A minibinder for a Streptomyces anti-sigma factor antagonist

The target is an anti-sigma factor antagonist from Streptomyces, or possibly one domain of it. Its binding site is mostly helical, with hydrophobic side chains, polar groups and several arginines.

Target sequence: MAVAGGIDYDTCDTLQQTLEITDPSLPRVVVDMRQVTFMDSSGINVLLAAYRAHRGAGGWLRLAGTTGAALRALQIVGLDTVIDCHETVDQALRA

The binder has 65 residues in three helices, and starts as: MSKYETKRAQKEIRKKSYKYMKEYLIENGASKKQQKKILKFQAKNLEELFKDEENFLKVYKHLSN

This is the structural model for those sequences.
């Protein structure tokens, strides 16, 4: 799943809807962050809630290609050590 | 970790992460109104992370380095 631009207060509801679990049998998702240029704590809140929901359902949520300001925002609390982050979507899928 | 050590660590994490997120938002041009709204989510995010001991320890190790 690919995301672009800012993940912030104004756009986080759309991301939340996109990350909702539609098949609870094995919810597994890679979020392609390569085109994400900004993120704040509201966007982090959505990612964290989705991470917990997928993990709680026996699946996983992983990030791929996080760089720049978005990576810096994750690193403020070390969330990149909590949610698995990979350089590429293929690496995240294979993990 | 003891209950007292954990509460102290949580307090330090809240203080540091709030400071760093605020600095980050200012660097990226956020207004004071935007900062106030966004920083409420910072606190909420930490409380969710603290519910899981493994995640709390990862965050604590991260901010201690």
């Amino acid at each position: 799943m690919a995301v672009a631009g800012g993940i912030d207060y104004d756009t986080c509801d759309t991301l939340q809807q996109t990350l909702e679990i539609t098949d609870p049998s094995l919810p597994r998702v890679v979020v392609d962050m390569r085109q994400v240029t900004f993120m704040d704590s509201s966007g982090i809140n959505v990612l964290l809630a989705a991470y917990r929901a997928h993990r709680g359902a026996g699946g996983w949520l992983r990030l791929a290609g996080t760089t720049g300001a978005a990576l810096r925002a994750l690193q403020i609390v070390g969330l990149d050590t909590v949610i698995d982050c990979h350089e590429t979507v293929d690496q995240a899928l294979r993990a | 970790m003891s209950k007292y050590e954990t509460k102290r660590a949580q307090k330090e994490i809240r203080k540091k992460s709030y400071k760093y997120m605020k600095e980050y938002l200012i660097e990226n041009g956020a207004s004071k109104k935007q900062q106030k709204k966004i920083l409420k989510f910072q606190a909420k995010n930490l409380e969710e992370l603290f519910k899981d001991e493994e995640n709390f320890l990862k965050v604590y190790k991260h901010l201690s380095n």

Nothing here comes from an experiment: the structures and all changes in binding are computed predictions. Each trial makes one or two replacements in the baseline, the best binder so far, and is compared with it.

1. How does S17Q stack up against the baseline? It is predicted to fall behind. Binder Ser17, on the first helix, just grazes target Ile76 and Val77. The glutamine variant cannot be placed reliably, perhaps because a longer side chain lacks room here.

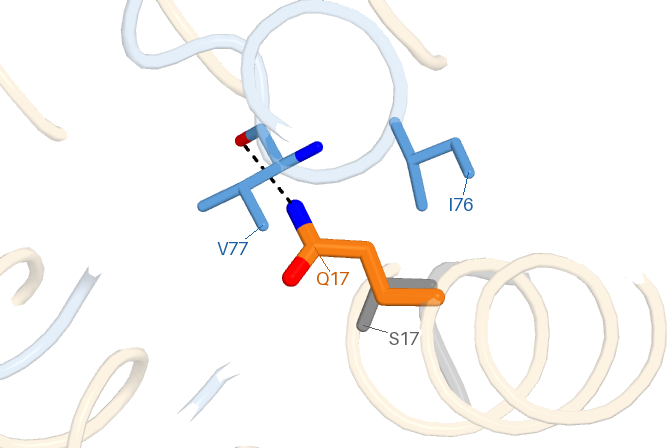
S17Q, with the old side chain in gray, the new one in orange, and target Ile76 and Val77 in blue. In every panel, a dashed line is a polar contact in that particular model; only those that persist from model to model count as bonds in the text.

2. Is there any binding benefit from S17R with E54R? None, as the pair is a large predicted liability. Binder Glu54 has no steady target contact, while Ser17 lies beside hydrophobic residues that may suit arginine poorly. That casts suspicion on S17R, but the variant's placement is uncertain and the effects are not separated.

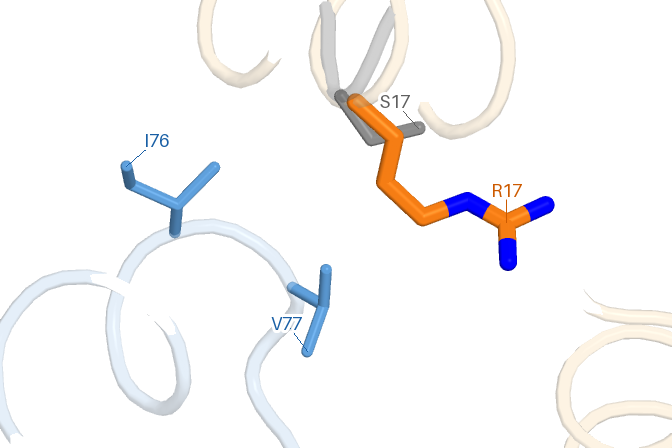
S17R beside target Ile76 and Val77.

3. Does L25F make this a better binder? No, a worse one in the prediction. Binder Leu25, on the first helix, lightly brushes target Phe38 and Asp40. A rigid ring may crowd that spot, though there is no dependable structure to confirm it.

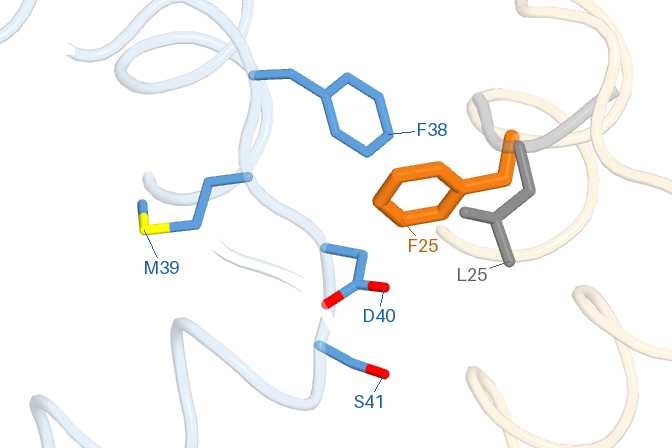
L25F with target Phe38, Met39, Asp40 and Ser41.

4. Does the variant with S17L and F41L lose affinity? Yes, predicted affinity drops sharply. Binder Phe41, on the second helix, rests against target Tyr9, Ser41, Ser42 and Asn45. Removing its ring or enlarging binder Ser17 could be responsible, and the new contacts are too uncertain to say which.

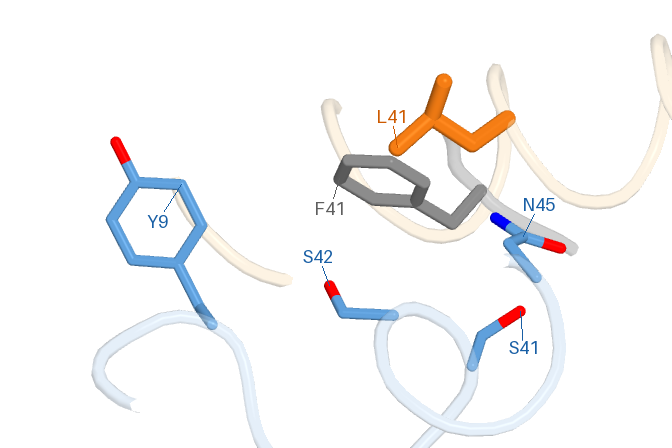
F41L with target Tyr9, Ser41, Ser42 and Asn45.

5. If the N28F variant were made, would it lose grip on the target? Yes, its grip is expected to loosen. Binder Asn28, on the first helix, meets target Phe38. Aromatic rings can pair well, but no convincing arrangement emerges, so this position may prefer something smaller or more polar.

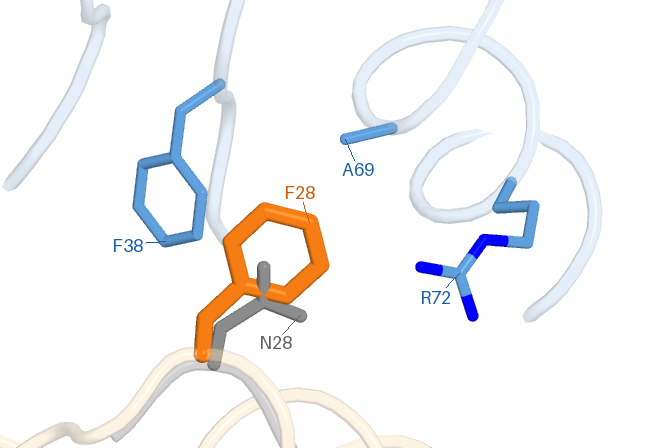
N28F near target Phe38, Ala69 and Arg72.

6. Do E27R and E48L render the binder less effective? Yes, far less, as modelled. Binder Glu27 and Glu48 form salt bridges with target Arg72 and Arg52, respectively. The variant removes both acids and has no clear placement. Repulsion between the new arginine and target Arg72 is plausible, though not tested alone.

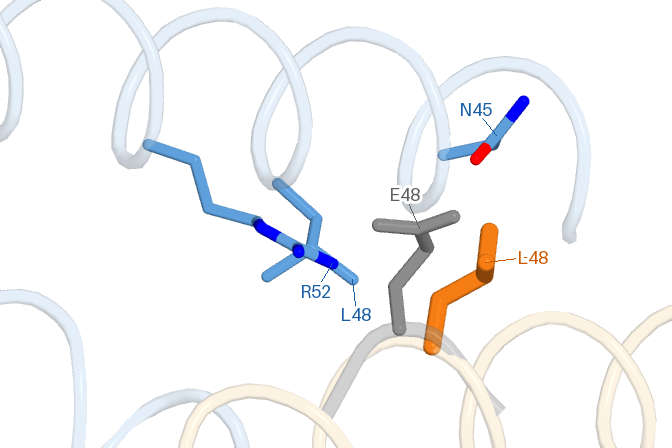
E48L with target Asn45, Leu48 and Arg52.

7. How does K44G with N45E compare with the baseline? It is predicted to trail far behind. On the second helix, binder Lys44 skims target Asn45, while binder Asn45 touches target Ile44 and hydrogen-bonds to target Asn45 and the Ser41 backbone. The new contacts are unresolved, but either replacement could hurt: glutamate's side chain cannot donate hydrogen bonds, and glycine destabilizes helices.

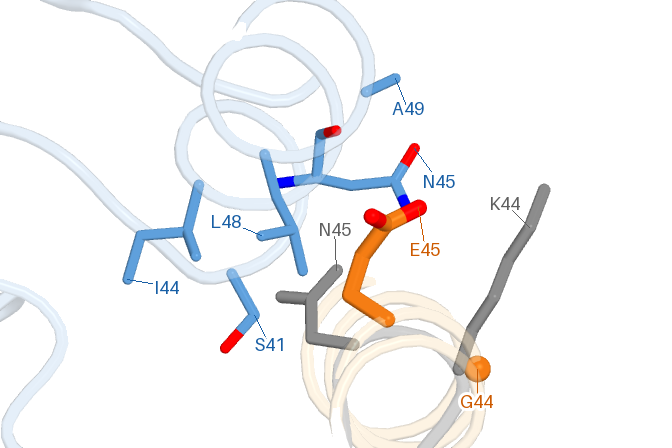
K44G and N45E, laid onto the earlier design's pose, with target Ser41, Ile44 and Asn45.

8. Does D52H bring any binding benefit? No, it carries a predicted cost. Binder Asp52, in the loop between the second and third helices, forms a salt bridge with target Arg55. Histidine lacks the negative charge, which may be why the variant finds no reliable fit.

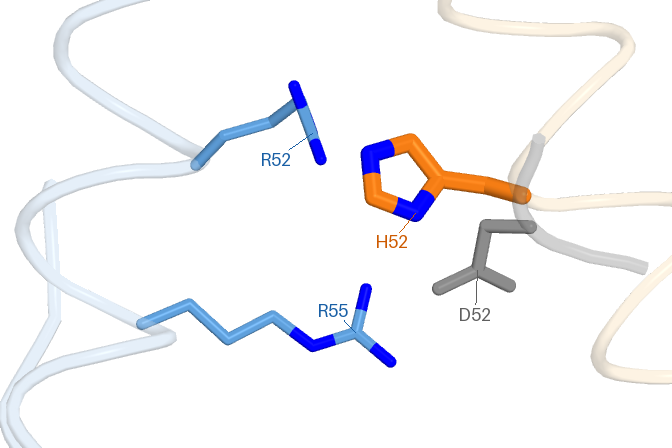
D52H, laid onto the earlier design's pose, with target Arg52 and Arg55.

9. Does K58Q improve the binder? No, computed binding is much worse. Binder Lys58, on the third helix, lies against target Thr81 and Val82 and hydrogen-bonds to the Thr81 backbone. Shorter, uncharged glutamine may be a poor substitute, though its own contacts cannot be established.

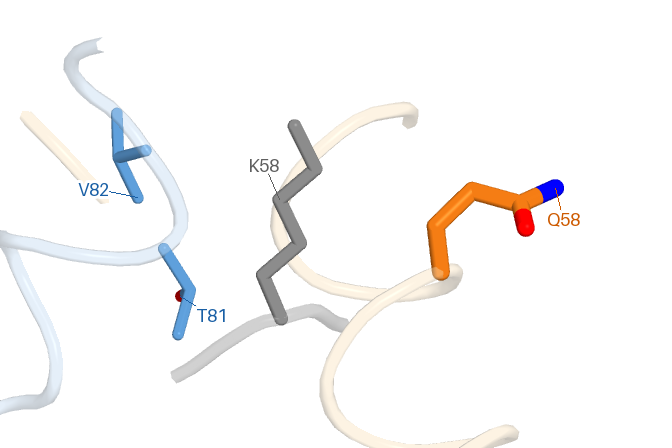
K58Q, laid onto the earlier design's pose, with target Thr81 and Val82.

10. Does the Y20K variant lose affinity? No, it gains predicted affinity and becomes the baseline. On the binder's first helix, lysine leans on target Ile76 as tyrosine does, presumably through its hydrocarbon stem. Elsewhere, binder Val59 reaches target Gly78, while binder Lys58 leaves target Val82. The ring appears dispensable, but these shifts do not clearly explain the gain.

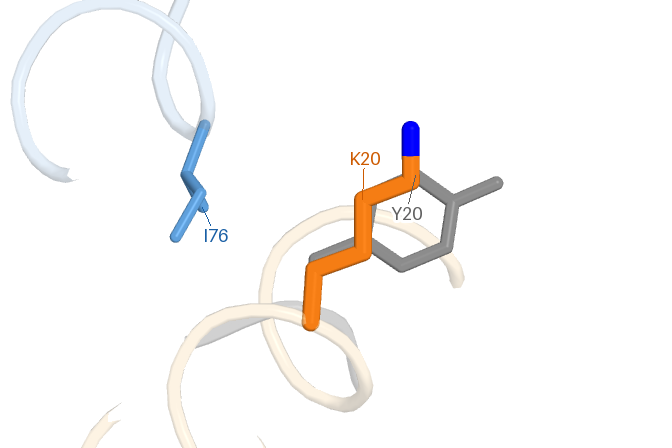
Y20K beside target Ile76.

11. Would a binder carrying D52S and N55H lose grip? Yes, its modelled grip loosens greatly. Binder His55 keeps the asparagine's contact with target Val82 and adds hydrogen bonds to target Tyr51 and Arg55. Binder Ser52 loses the aspartate's salt bridge to that arginine, although binder Glu54 picks one up. Given trial 8, losing Asp52 is a plausible cause, and the added contacts evidently do not compensate.

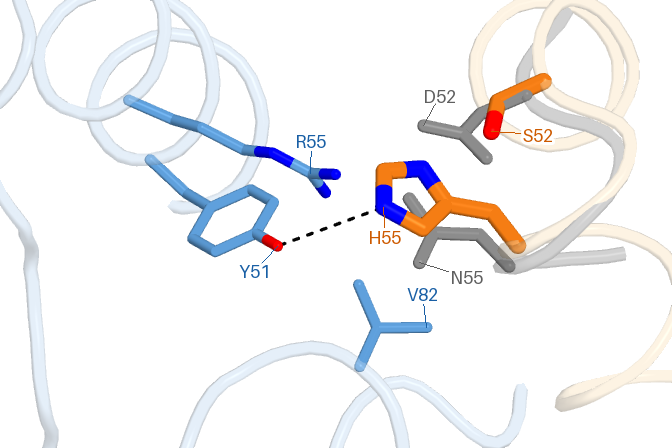
D52S and N55H with target Tyr51, Arg55 and Val82.

12. Where does V59A stand against the baseline? Far behind it in predicted binding. Binder Val59, on the third helix, sits against target Gly78, and the alanine variant has no trustworthy placement. Trimming the side chain may leave a cavity at the interface or within the binder.

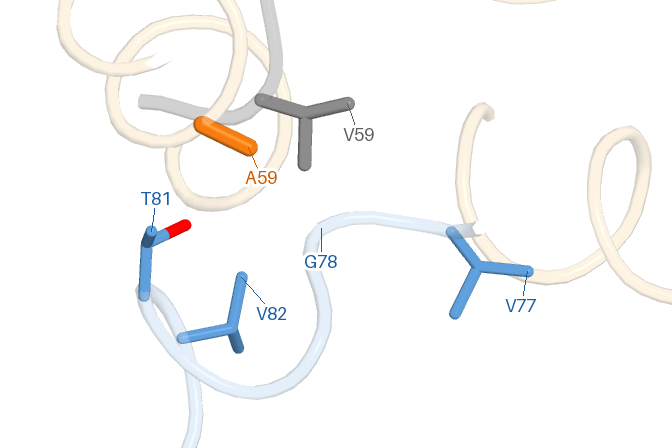
V59A near target Val77, Gly78, Thr81 and Val82.

13. Is anything gained from N45I with L63V? No, predicted binding suffers badly. Isoleucine cannot make the side-chain hydrogen bonds of binder Asn45, and valine shortens binder Leu63, which only just reaches target Gln75, Ile76 and Val77. The new geometry is uncertain, and either loss could matter.

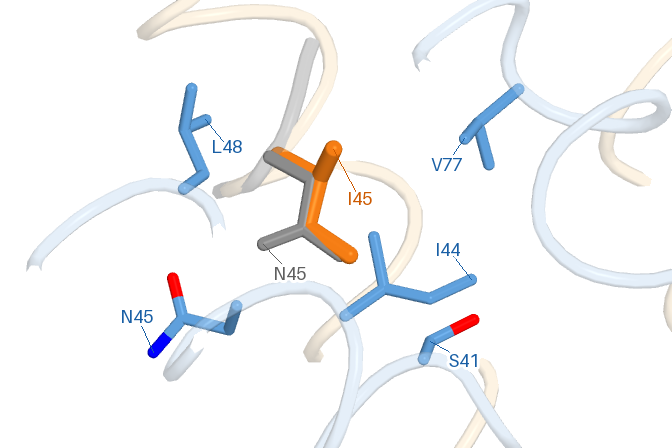
N45I with target Ser41, Ile44 and Asn45.

14. Does E48I make a better binder? Yes, it is predicted to, and it joins the baseline. Binder Glu48, on the second helix, touches target Leu48 and forms a salt bridge with target Arg52. Isoleucine nestles against both, suggesting that hydrophobic packing is worth more here than the charge pair. The gain comes despite binder Val59 losing contact with target Gly78.

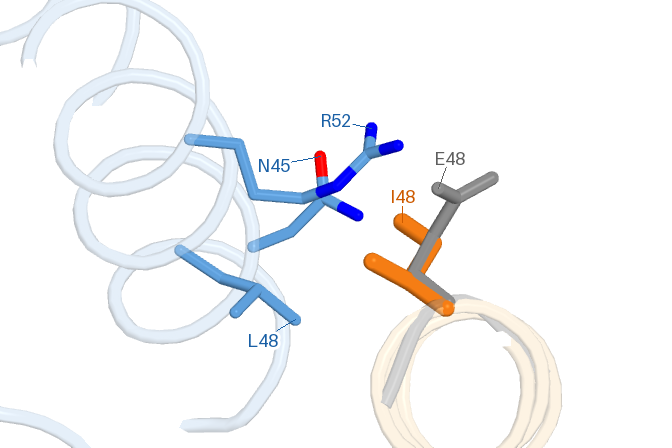
E48I with target Asn45, Leu48 and Arg52.

15. Does F41L alone make a better binder? No, predicted binding is about the same, so the baseline stays. Leucine keeps the contacts with target Ser41, Ser42 and Asn45 but loses Tyr9, while binder Ser17, Ile38 and Leu46 gain contacts. This points toward S17L as the problem in trial 4, although the baseline has since changed.

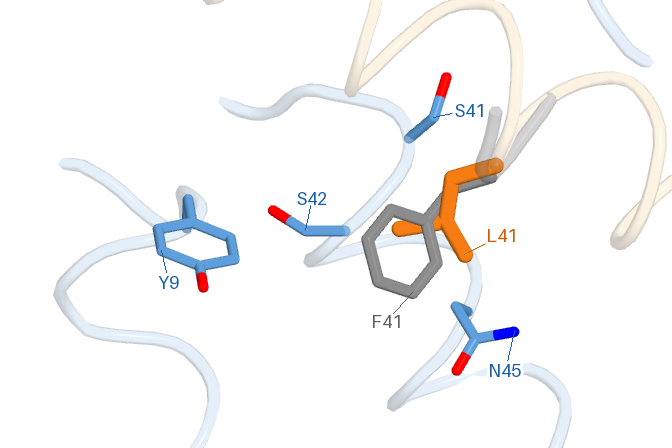
F41L beside target Tyr9, Ser41, Ser42 and Asn45.

16. Does the variant with N28H and L63F lose affinity? No, computed affinity rises, and both replacements carry forward. Binder His28 stays against target Phe38, while binder Phe63 turns leucine's glancing contact with target Val77 into firmer packing. Nearby, binder Lys58 and His62 settle against target Val82 and Gln75, respectively. The third helix may be better seated, but neither replacement can take sole credit.

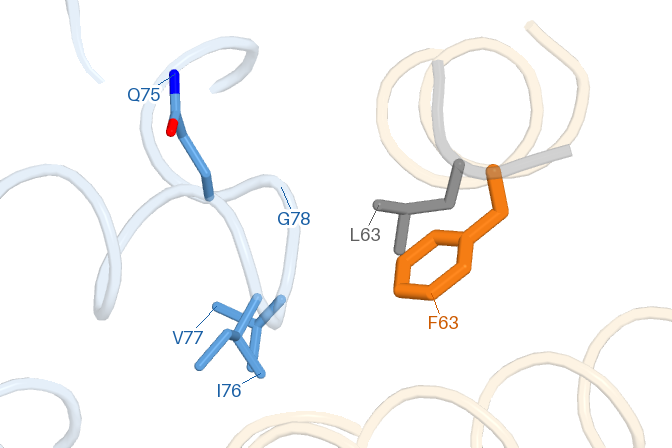
L63F with target Gln75, Ile76, Val77 and Gly78.

17. Would F41I with Q42N loosen the binder's grip? No, the grip is expected to tighten, and both enter the baseline. Binder Ile41 keeps phenylalanine's partners, including target Tyr9, and binder Asn42 preserves glutamine's hydrogen bond to target Ser41. Binder Leu46 and Leu49 now reach target Val77, and binder Ser17 hydrogen-bonds to the backbone of target Ile76. Together, the smaller side chains may allow a closer fit.

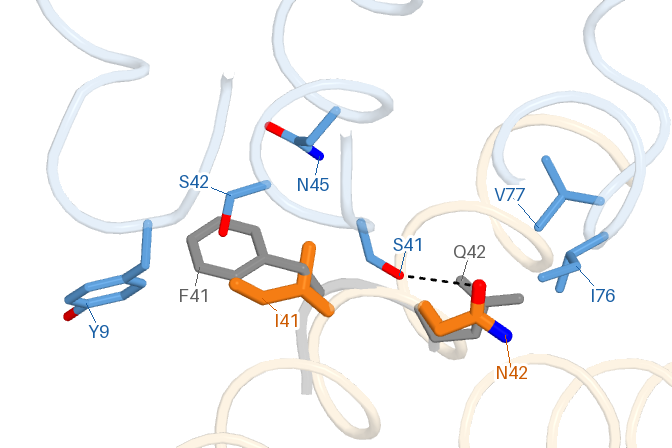
F41I and Q42N with target Tyr9, Ser41, Ser42, Asn45, Ile76 and Val77.

18. Do E54I and N55D make the binder less effective? Yes, predicted binding weakens, and neither is kept. Binder position 54 has no steady target contact before or after, while binder Asp55 loses the asparagine's contact with target Val82, perhaps because charge suits that hydrophobic neighbor poorly. Binder Asp52 gains a salt bridge to target Arg52, but binder Glu27 loses its bridge to target Arg72, and packing against target Ile44 and Val77 diminishes.

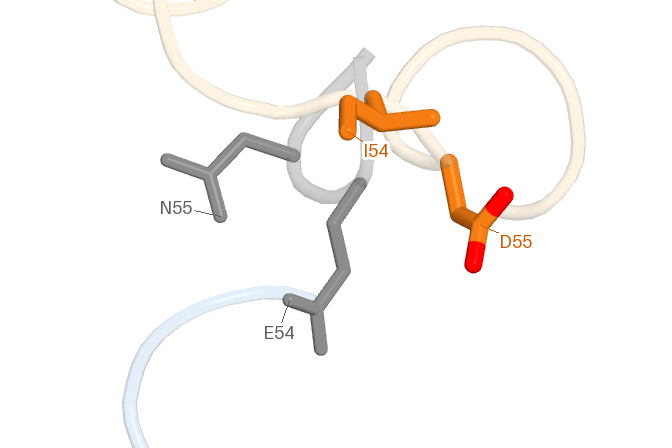
E54I and N55D, with the old binder laid onto the new pose and no target residue close enough to draw.

The best design is the one from trial 17, carrying Y20K, N28H, F41I, Q42N, E48I and L63F. Its predicted binding is far better than the starting design's, and its interface is modelled with confidence.

Final sequence: MSKYETKRAQKEIRKKSYKKMKEYLIEHGASKKQQKKILKINAKNLEILFKDEENFLKVYKHFSN

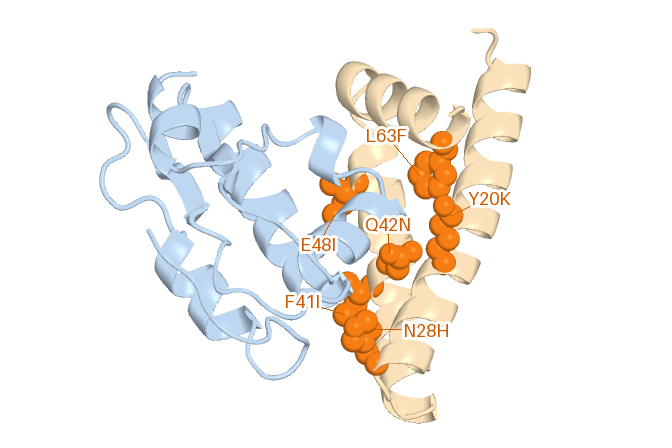
The final complex, with the target in pale blue, the binder in pale orange, and side chains that differ from the start as orange spheres.

What does this target want from a binder? The predictions favor hydrophobic cover for target Ile76 and Val77, supplied by binder Met21, Tyr24, Leu46, Leu49, Phe63 and probably the stem of Lys20. They also favor isoleucine at binder position 48, against target Leu48 and Arg52. Binder position 41 accepts several hydrophobic side chains, with isoleucine faring best in partnership with Asn42, and binder His28 is accommodated beside target Phe38.

The favored designs also keep specific polar contacts. Binder Tyr24, Asn45 and His62 hydrogen-bond to the target's backbone, and binder Glu27 and Asp52 face target Arg72 and Arg55. On the binder, the predictions argue against enlarging Ser17, putting phenylalanine at 25 or 28, removing the acid at 52, or shortening Lys58 or Val59. They also favor keeping binder Glu27, Asn45 and Asn55, though that evidence comes only from paired replacements.